One tyrosine, set in a helix beside an arginine and a leucine, is the landmark of the site we will look at today. It belongs to our target, a thioredoxin family protein from Gammaproteobacteria, and the binder was a nanobody of 122 residues.

The target sequence: AGQPVLLDWYADWCISCKVIEHEVLNAAQVQPQLAAFKLLRFDISASNAEQRSLLDRYQLFGPPALLFFAANGSEITADRVIGEINAGEFAQILTRVRGKLGL

The starting nanobody: QVQLQESGGGLVQAGDSLRLSCTTSGSISILFDIGWFRQAPGEEREFGASINFIGRTDYADSVKGRFTISRDNAKNTVYLQMNSLKAEDTAVYYCAAAPIGGGDFRRNAKYWGQGTQVTVSS

Computed backbone of the complex, before any changes:
């Protein structure tokens, strides 16, 4: 028994990350849909070589990035959110992802 | 790169239990599926058990019911509890890691520890 995951690539110096957190993830139209997901955060504020290597491993260039995983741990790569997004757009993505997951 | 360190191996008698630990470098364990392979002398390395980043487990038939894999992400450590050990469990046990999201740990295991010897005497 597992829960699908939303993985949040985040840094303290990332202004877009803070906008997403406060204006997208906390939006009234988004929050109910997020309840189905376990929310995990990987903090890359240090910007060190290890964190840069991990970004490359996952084919990411930096924060913000939101990645979705099914309950079995497989990534739904088609629905990555890279960069800025507004609450309406994110709600549409959540609807699509939840549909793929049978939620 | 990911560094993996095994510990807990040793010499035990058949029927005994032993717990292996695998510690990953830094606070990055949430980005990896972790598991154990083993290799007996003269044999190919074989899959033993794995646990993905969400906590789902998989076991080889030869160890199912006797081995239990678990993880503690706060300690960046994965444990393999081995109960009811048999002589045929004698092997070098390797911790391995695969990037998350691929869905097939056995094919995707990429980073390897140095191994720890487990010897089960009759």
């Amino acid at each position: 028994a597992g829960q699908p995951v939303l993985l949040d690539w985040y840094a303290d110096w990332c202004i877009s990350c803070k906008v997403i957190e406060h204006e997208v993830l906390n939006a009234a139209q988004v929050q109910p849909q997020l309840a189905a997901f376990k929310l995990l955060r990987f903090d890359i504020s240090a910007s060190n070589a290890e964190q840069r290597s991990l970004l490359d491993r996952y084919q990411l260039f930096g924060p913000p990035a939101l990645l979705f995983f099914a309950a079995n741990g497989s990534e739904i790569t088609a629905d990555r959110v890279i960069g800025e997004i507004n609450a309406g757009e994110f709600a549409q993505i959540l609807t699509r992802v939840r549909g793929k997951l049978g939620l | 790169q990911v560094q993996l360190q095994e510990s807990g191996g040793g010499l035990v008698q058949a029927g005994d239990s032993l717990r292996l630990s695998c510690t990953t470098s830094g606070s990055i364990s949430i980005l990896f599926d972790i598991g154990w392979f083993r290799q007996a002398p003269g044999e190919e390395r074989e899959f033993g058990a794995s646990i993905n980043f969400i906590g789902r487990t998989d076991y080889a038939d030869s160890v199912k019911g006797r081995f239990t894999i678990s993880r503690d992400n706060a300690k960046n450590t994965v444990y393999l509890q081995m109960n009811s050990l048999k002589a045929e469990d004698t092997a070098v046990y390797y911790c391995a890691a695969a990037p998350i999201g691929g869905g097939d740990f056995r094919r995707n295991a990429k980073y390897w520890g140095q191994g720890t010897q487990v010897t089960v005497s009759s």

All structures here were computed, and every effect on binding is a prediction, never a measurement. Numbering runs sequentially along each chain, not by an antibody scheme.

That tyrosine is the target's Y58, and with E50, L54 and R57 it formed the helical side of the site. Strands supplied the hydrophobic V5, W9, L40, F42 and F69, and a loop from A70 to E75 offered backbone for hydrogen bonds. A script chose the nanobody mutations, and each step was compared with the best design so far, which I will call the template.

## Step 1: I100V

We begin in CDR3 with I100V, which scored far below the template. I100 had rested against the target's Y58 and F69, with a backbone hydrogen bond to Y58. Valine is only one carbon shorter, yet the variant could not be placed reliably. That extra reach may matter for filling the space between the aromatic rings.

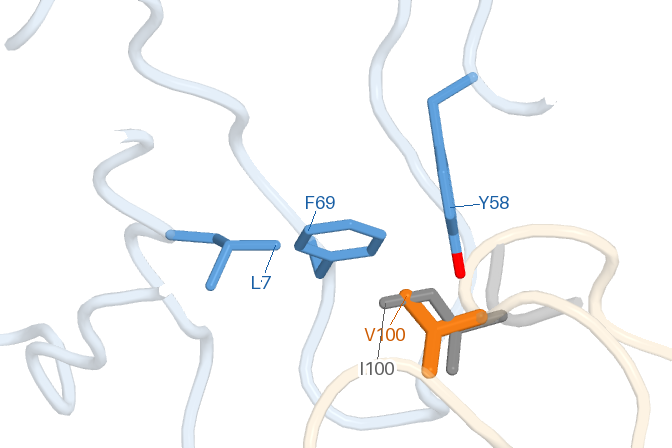
I100V with the target's L7, Y58 and F69, showing the old side chain in gray, the new one in orange and target residues in blue. Only one of the repeated predictions is pictured each time, with dashes for its possible hydrogen bonds; the text goes by what most predictions agree on, which may be fewer bonds.

## Step 2: F53A

Predicted binding was far weaker with F53A, in CDR2. The phenylalanine had lain against the target's V5, L40, F69 and G73, and with alanine no dependable binding mode emerged. Removing the ring presumably left this hydrophobic patch unfilled.

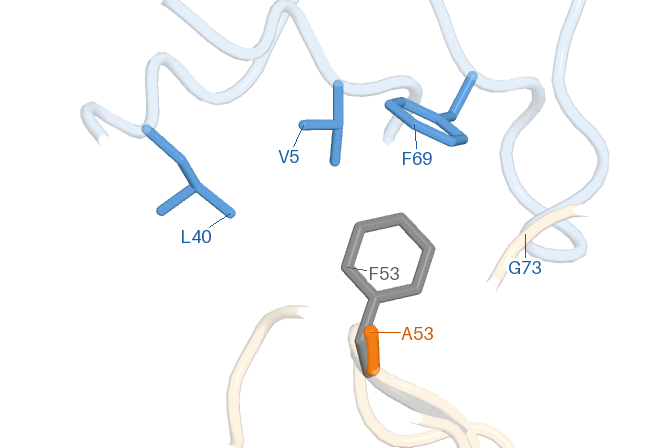
F53A, laid onto the template's pose, with the target's V5, L40, F69 and G73.

## Step 3: F53Y

F53Y was predicted to be strongly deleterious. Tyrosine keeps the ring and adds just a hydroxyl, but the nanobody's placement became uncertain. So being aromatic was not enough, and I would infer that the patch has little room for a polar tip.

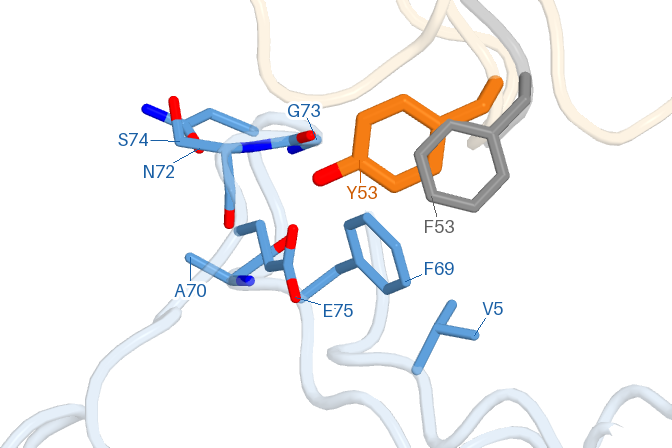
F53Y, laid onto the template's pose, with the target's V5, F69 and loop residues including G73.

## Step 4: L31D

In CDR1, L31D scored far below the template. L31 had nestled among the target's W9, F42, L54 and Y58, while its backbone hydrogen-bonded to Y58. The aspartate variant had no trustworthy pose, plausibly because a charge is costly to bury among such nonpolar neighbours.

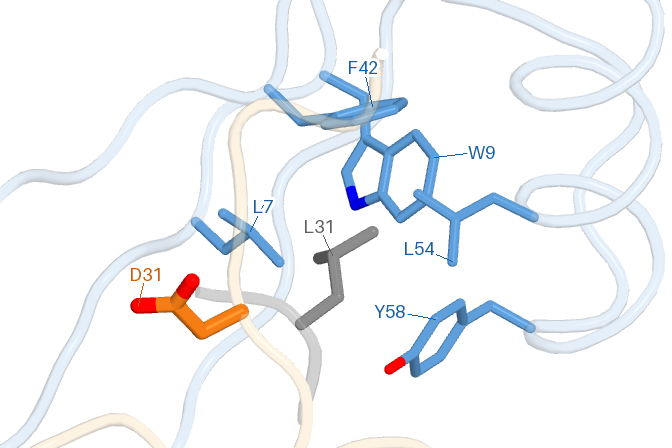
L31D with the target's L7, W9, F42, L54 and Y58.

## Step 5: N52H

With N52H, predicted binding became much weaker. The nanobody's N52 had made a hydrogen bond to the backbone of the target's N72, and with histidine the complex could not be modelled with confidence. Histidine can form hydrogen bonds too, but its bulkier ring may not suit the geometry here.

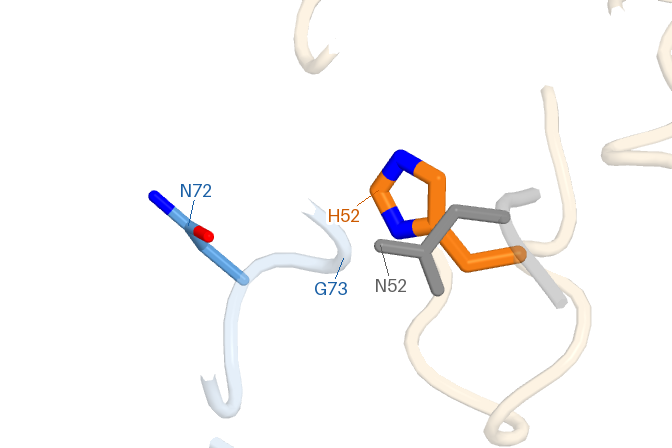
N52H beside the target's N72 and G73.

## Step 6: F32L

The mutation F32L was predicted to be deleterious. F32 had leaned on the target's L54, whereas leucine found no lasting contact, and the nanobody's I28 also lost touch with the target's F42. The ring may both reach the helix and brace the rest of CDR1.

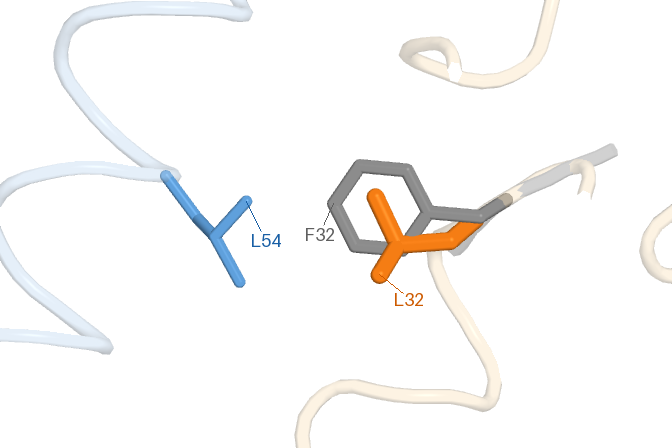
F32L near the target's L54.

## Step 7: I30V and F53V

Together, I30V and F53V scored far below the template. I30 had touched the target's F42, and F53 had covered the patch around V5 and F69. With both shortened, no reliable pose was found. The earlier results at position 53 make F53V a suspect, but the pair cannot be separated.

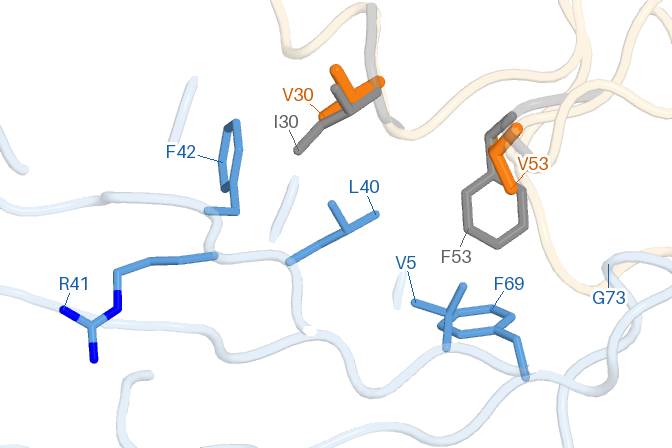
I30V and F53V, laid onto the template's pose, with target residues including V5, L40, F42 and F69.

## Step 8: K110E

K110E, in CDR3, was predicted to be beneficial. The lysine had lain against the target's R57, putting positive charge next to positive charge. Glutamate formed a salt bridge with that same arginine, and turning repulsion into attraction is the natural explanation. K110E became part of the template.

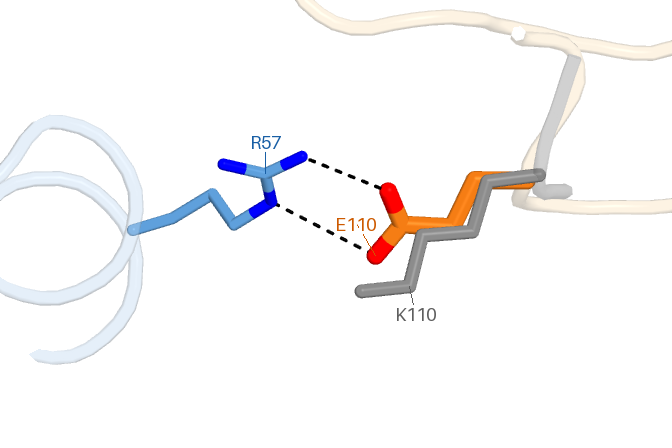
K110E with the target's R57.

## Step 9: I28T

Predicted binding was stronger with I28T. Isoleucine had contacted the target's F42, E50 and L54, and threonine kept F42 and L54 while letting go of E50. Elsewhere, the nanobody's V2 met L54, and its R56 gained a hydrogen bond to the backbone of the target's A71. A smaller, more polar residue may suit this spot beside an acid and let the binder settle differently. I28T was carried forward.

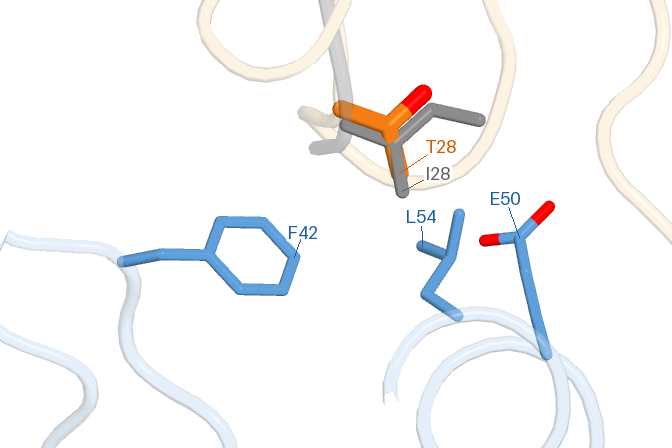
I28T with the target's F42, E50 and L54.

## Step 10: T28N and F53W

Combining T28N with F53W made predicted binding far weaker. T28 had sat against the target's F42 and L54, and F53 in its hydrophobic patch, but the variant gave no convincing complex. Tryptophan may be too large there, although asparagine, lacking threonine's methyl group, could share the blame.

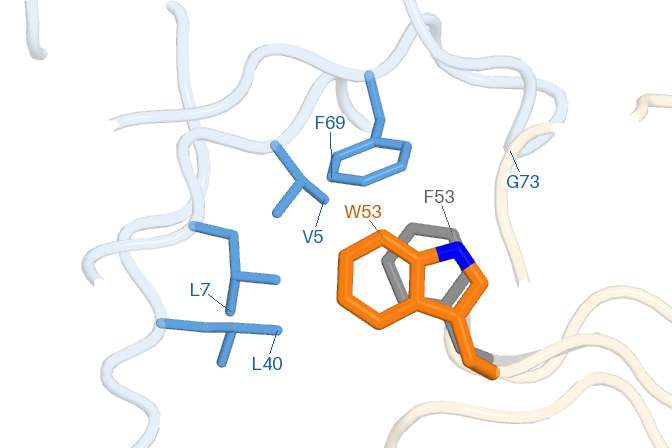
F53W with the target's V5, L7, L40, F69 and G73.

## Step 11: L31K

L31K scored far below the template. Where leucine had fitted among the target's W9, F42, L54 and Y58, lysine left the pose unresolved. Both signs of charge had now fared badly here, which suggests that the cluster needs a nonpolar partner.

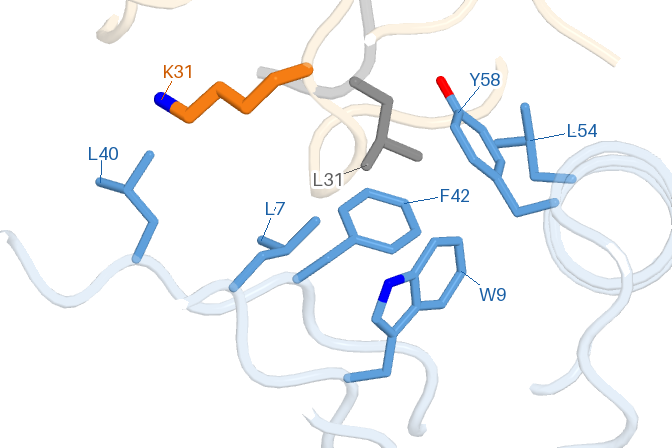
L31K, laid onto the template's pose, with target residues including W9, F42, L54 and Y58.

## Step 12: G26L and I30L

The pair G26L and I30L was predicted to be deleterious. G26 had grazed the target's E50, L26 made no persistent contact, and L30 still met F42. Around them, the nanobody's S27 gained a hydrogen bond to E50 and I54 picked up the target's V5, while V2 lost L54 and F53 lost V5. These trades suggest a less favourable seating, which we cannot assign to either mutation alone.

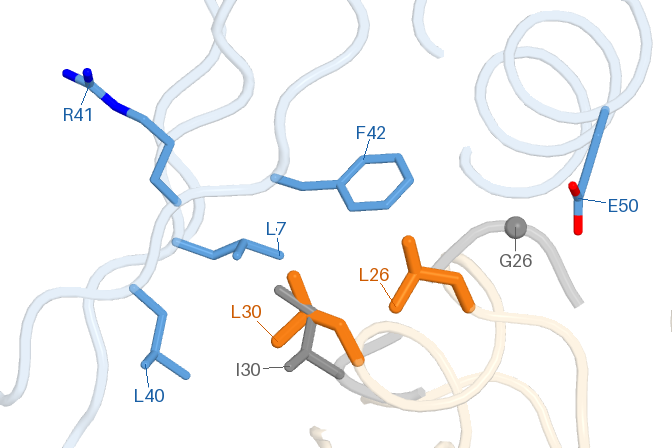
G26L and I30L with target residues including L40, F42 and E50.

## Step 13: R56L and G102L

R56L and G102L, made together, scored above the template. R56 had hydrogen-bonded to the backbone of the target's A71 and touched N72. Leucine gave up that bond, kept N72 and reached the target's A1. G102 had had no regular partner, and L102 just brushed R57, while the nanobody's I54 gained contact with V5. Added nonpolar contact may have outweighed the lost bond, though neither mutation was tested alone. Both joined the template.

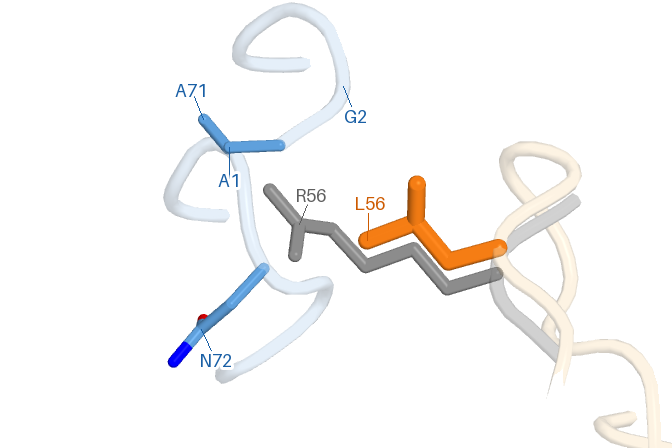
R56L with the target's A1, G2, A71 and N72.

## Step 14: G101K

Predicted binding was much weaker after G101K. The nanobody's G101 had formed a backbone-to-backbone hydrogen bond with the target's E75. You might expect lysine to suit an acidic neighbour, but no credible pose remained. The close approach of the backbones probably depends on glycine's small size or flexibility.

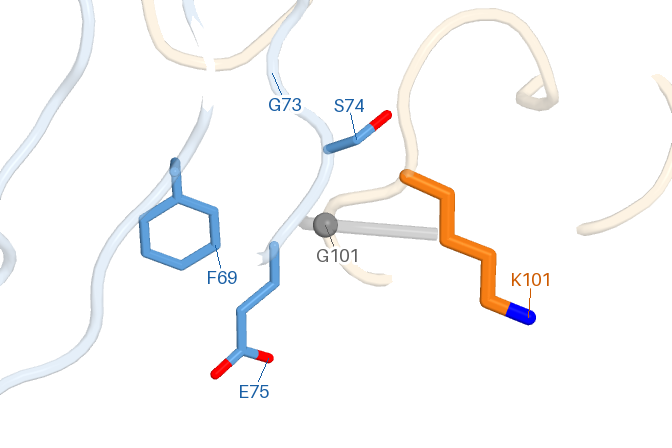
G101K, laid onto the template's pose, with the target's F69, G73, S74 and E75.

## Step 15: L31S

L31S was predicted to be strongly deleterious. Serine gave up leucine's contacts with W9, L54 and Y58, only skimming the target's L40 and F42, and the nanobody shifted. Its S29 now met the target's D43, with a hydrogen bond between backbones, and I30 reached L54. Meanwhile V2 lost L54, T28 lost F42, and S25 lost a hydrogen bond to E50. Even an uncharged replacement fared poorly, so leucine's hydrophobic bulk seems to anchor the loop.

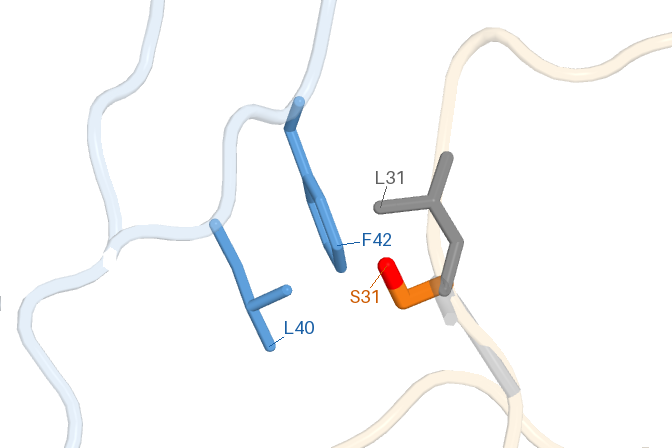
L31S with the target's L40 and F42, the old binder laid onto the new pose.

## Step 16: G26D and Y111F

G26D with Y111F scored below the template. Y111, initially hydrogen-bonded to the target's R57, by now touched it only lightly, and phenylalanine lay more fully against it. But D26 lacked glycine's faint contact with the target's E50, and the nanobody's V2 and T28 lost L54 and F42 respectively. Either mutation could be responsible, though both replacements tried for G26 coincided with losing the V2 contact.

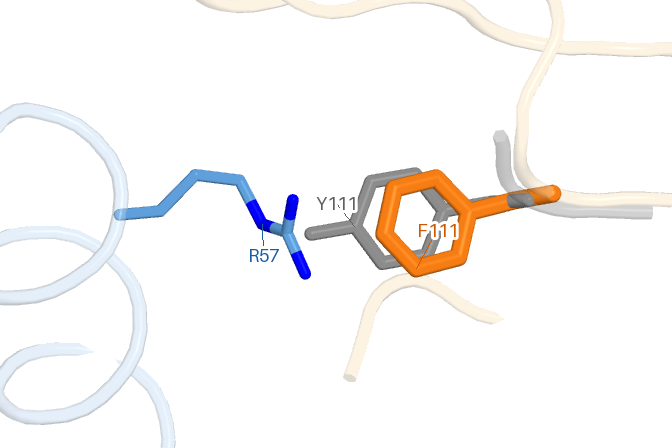
Y111F with the target's R57.

## What the target wants

The best design came from step 13 and carried I28T, R56L, G102L and K110E. It scored far above the starting nanobody, and its interface was modelled with confidence.

Its sequence: QVQLQESGGGLVQAGDSLRLSCTTSGSTSILFDIGWFRQAPGEEREFGASINFIGLTDYADSVKGRFTISRDNAKNTVYLQMNSLKAEDTAVYYCAAAPIGLGDFRRNAEYWGQGTQVTVSS

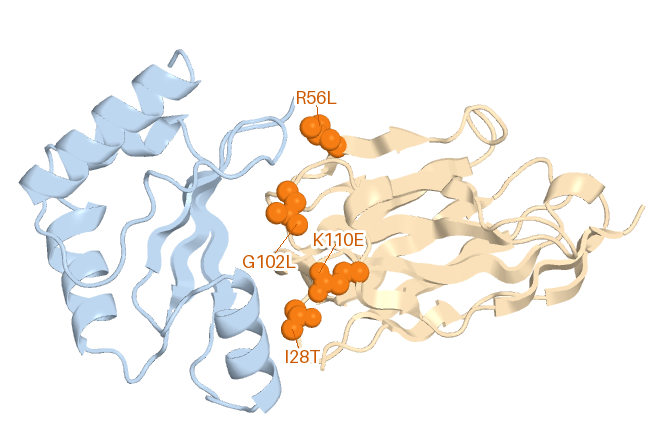
The whole final complex, with the target in pale blue, the binder in pale orange and side chains that differ from the start as orange spheres.

So what should you take away? The predictions favored a closely fitted hydrophobic centre on the binder: leucine at 31 among the target's W9, F42, L54 and Y58, phenylalanine at 53 against V5, L40 and F69, and isoleucine at 100 against Y58 and F69. Phenylalanine at 32 supported this centre at L54. Along the target's loop, they favored asparagine at 52 and glycine at 101, both hydrogen-bonded to target backbone.

The predicted gains came around the edges, from an acid at 110 facing the target's R57, threonine at 28, and leucines at 56 and 102 as a pair.

The predictions argued against charged or small polar residues at 31, shorter side chains at 32 or 100, bulkier ones at 52 or 101, and a positive charge beside R57. Every design that replaced F53 also scored lower, as did both that replaced G26, although several of these carried a second mutation. In this centre, even a single added hydroxyl or missing carbon was predicted to cost a great deal.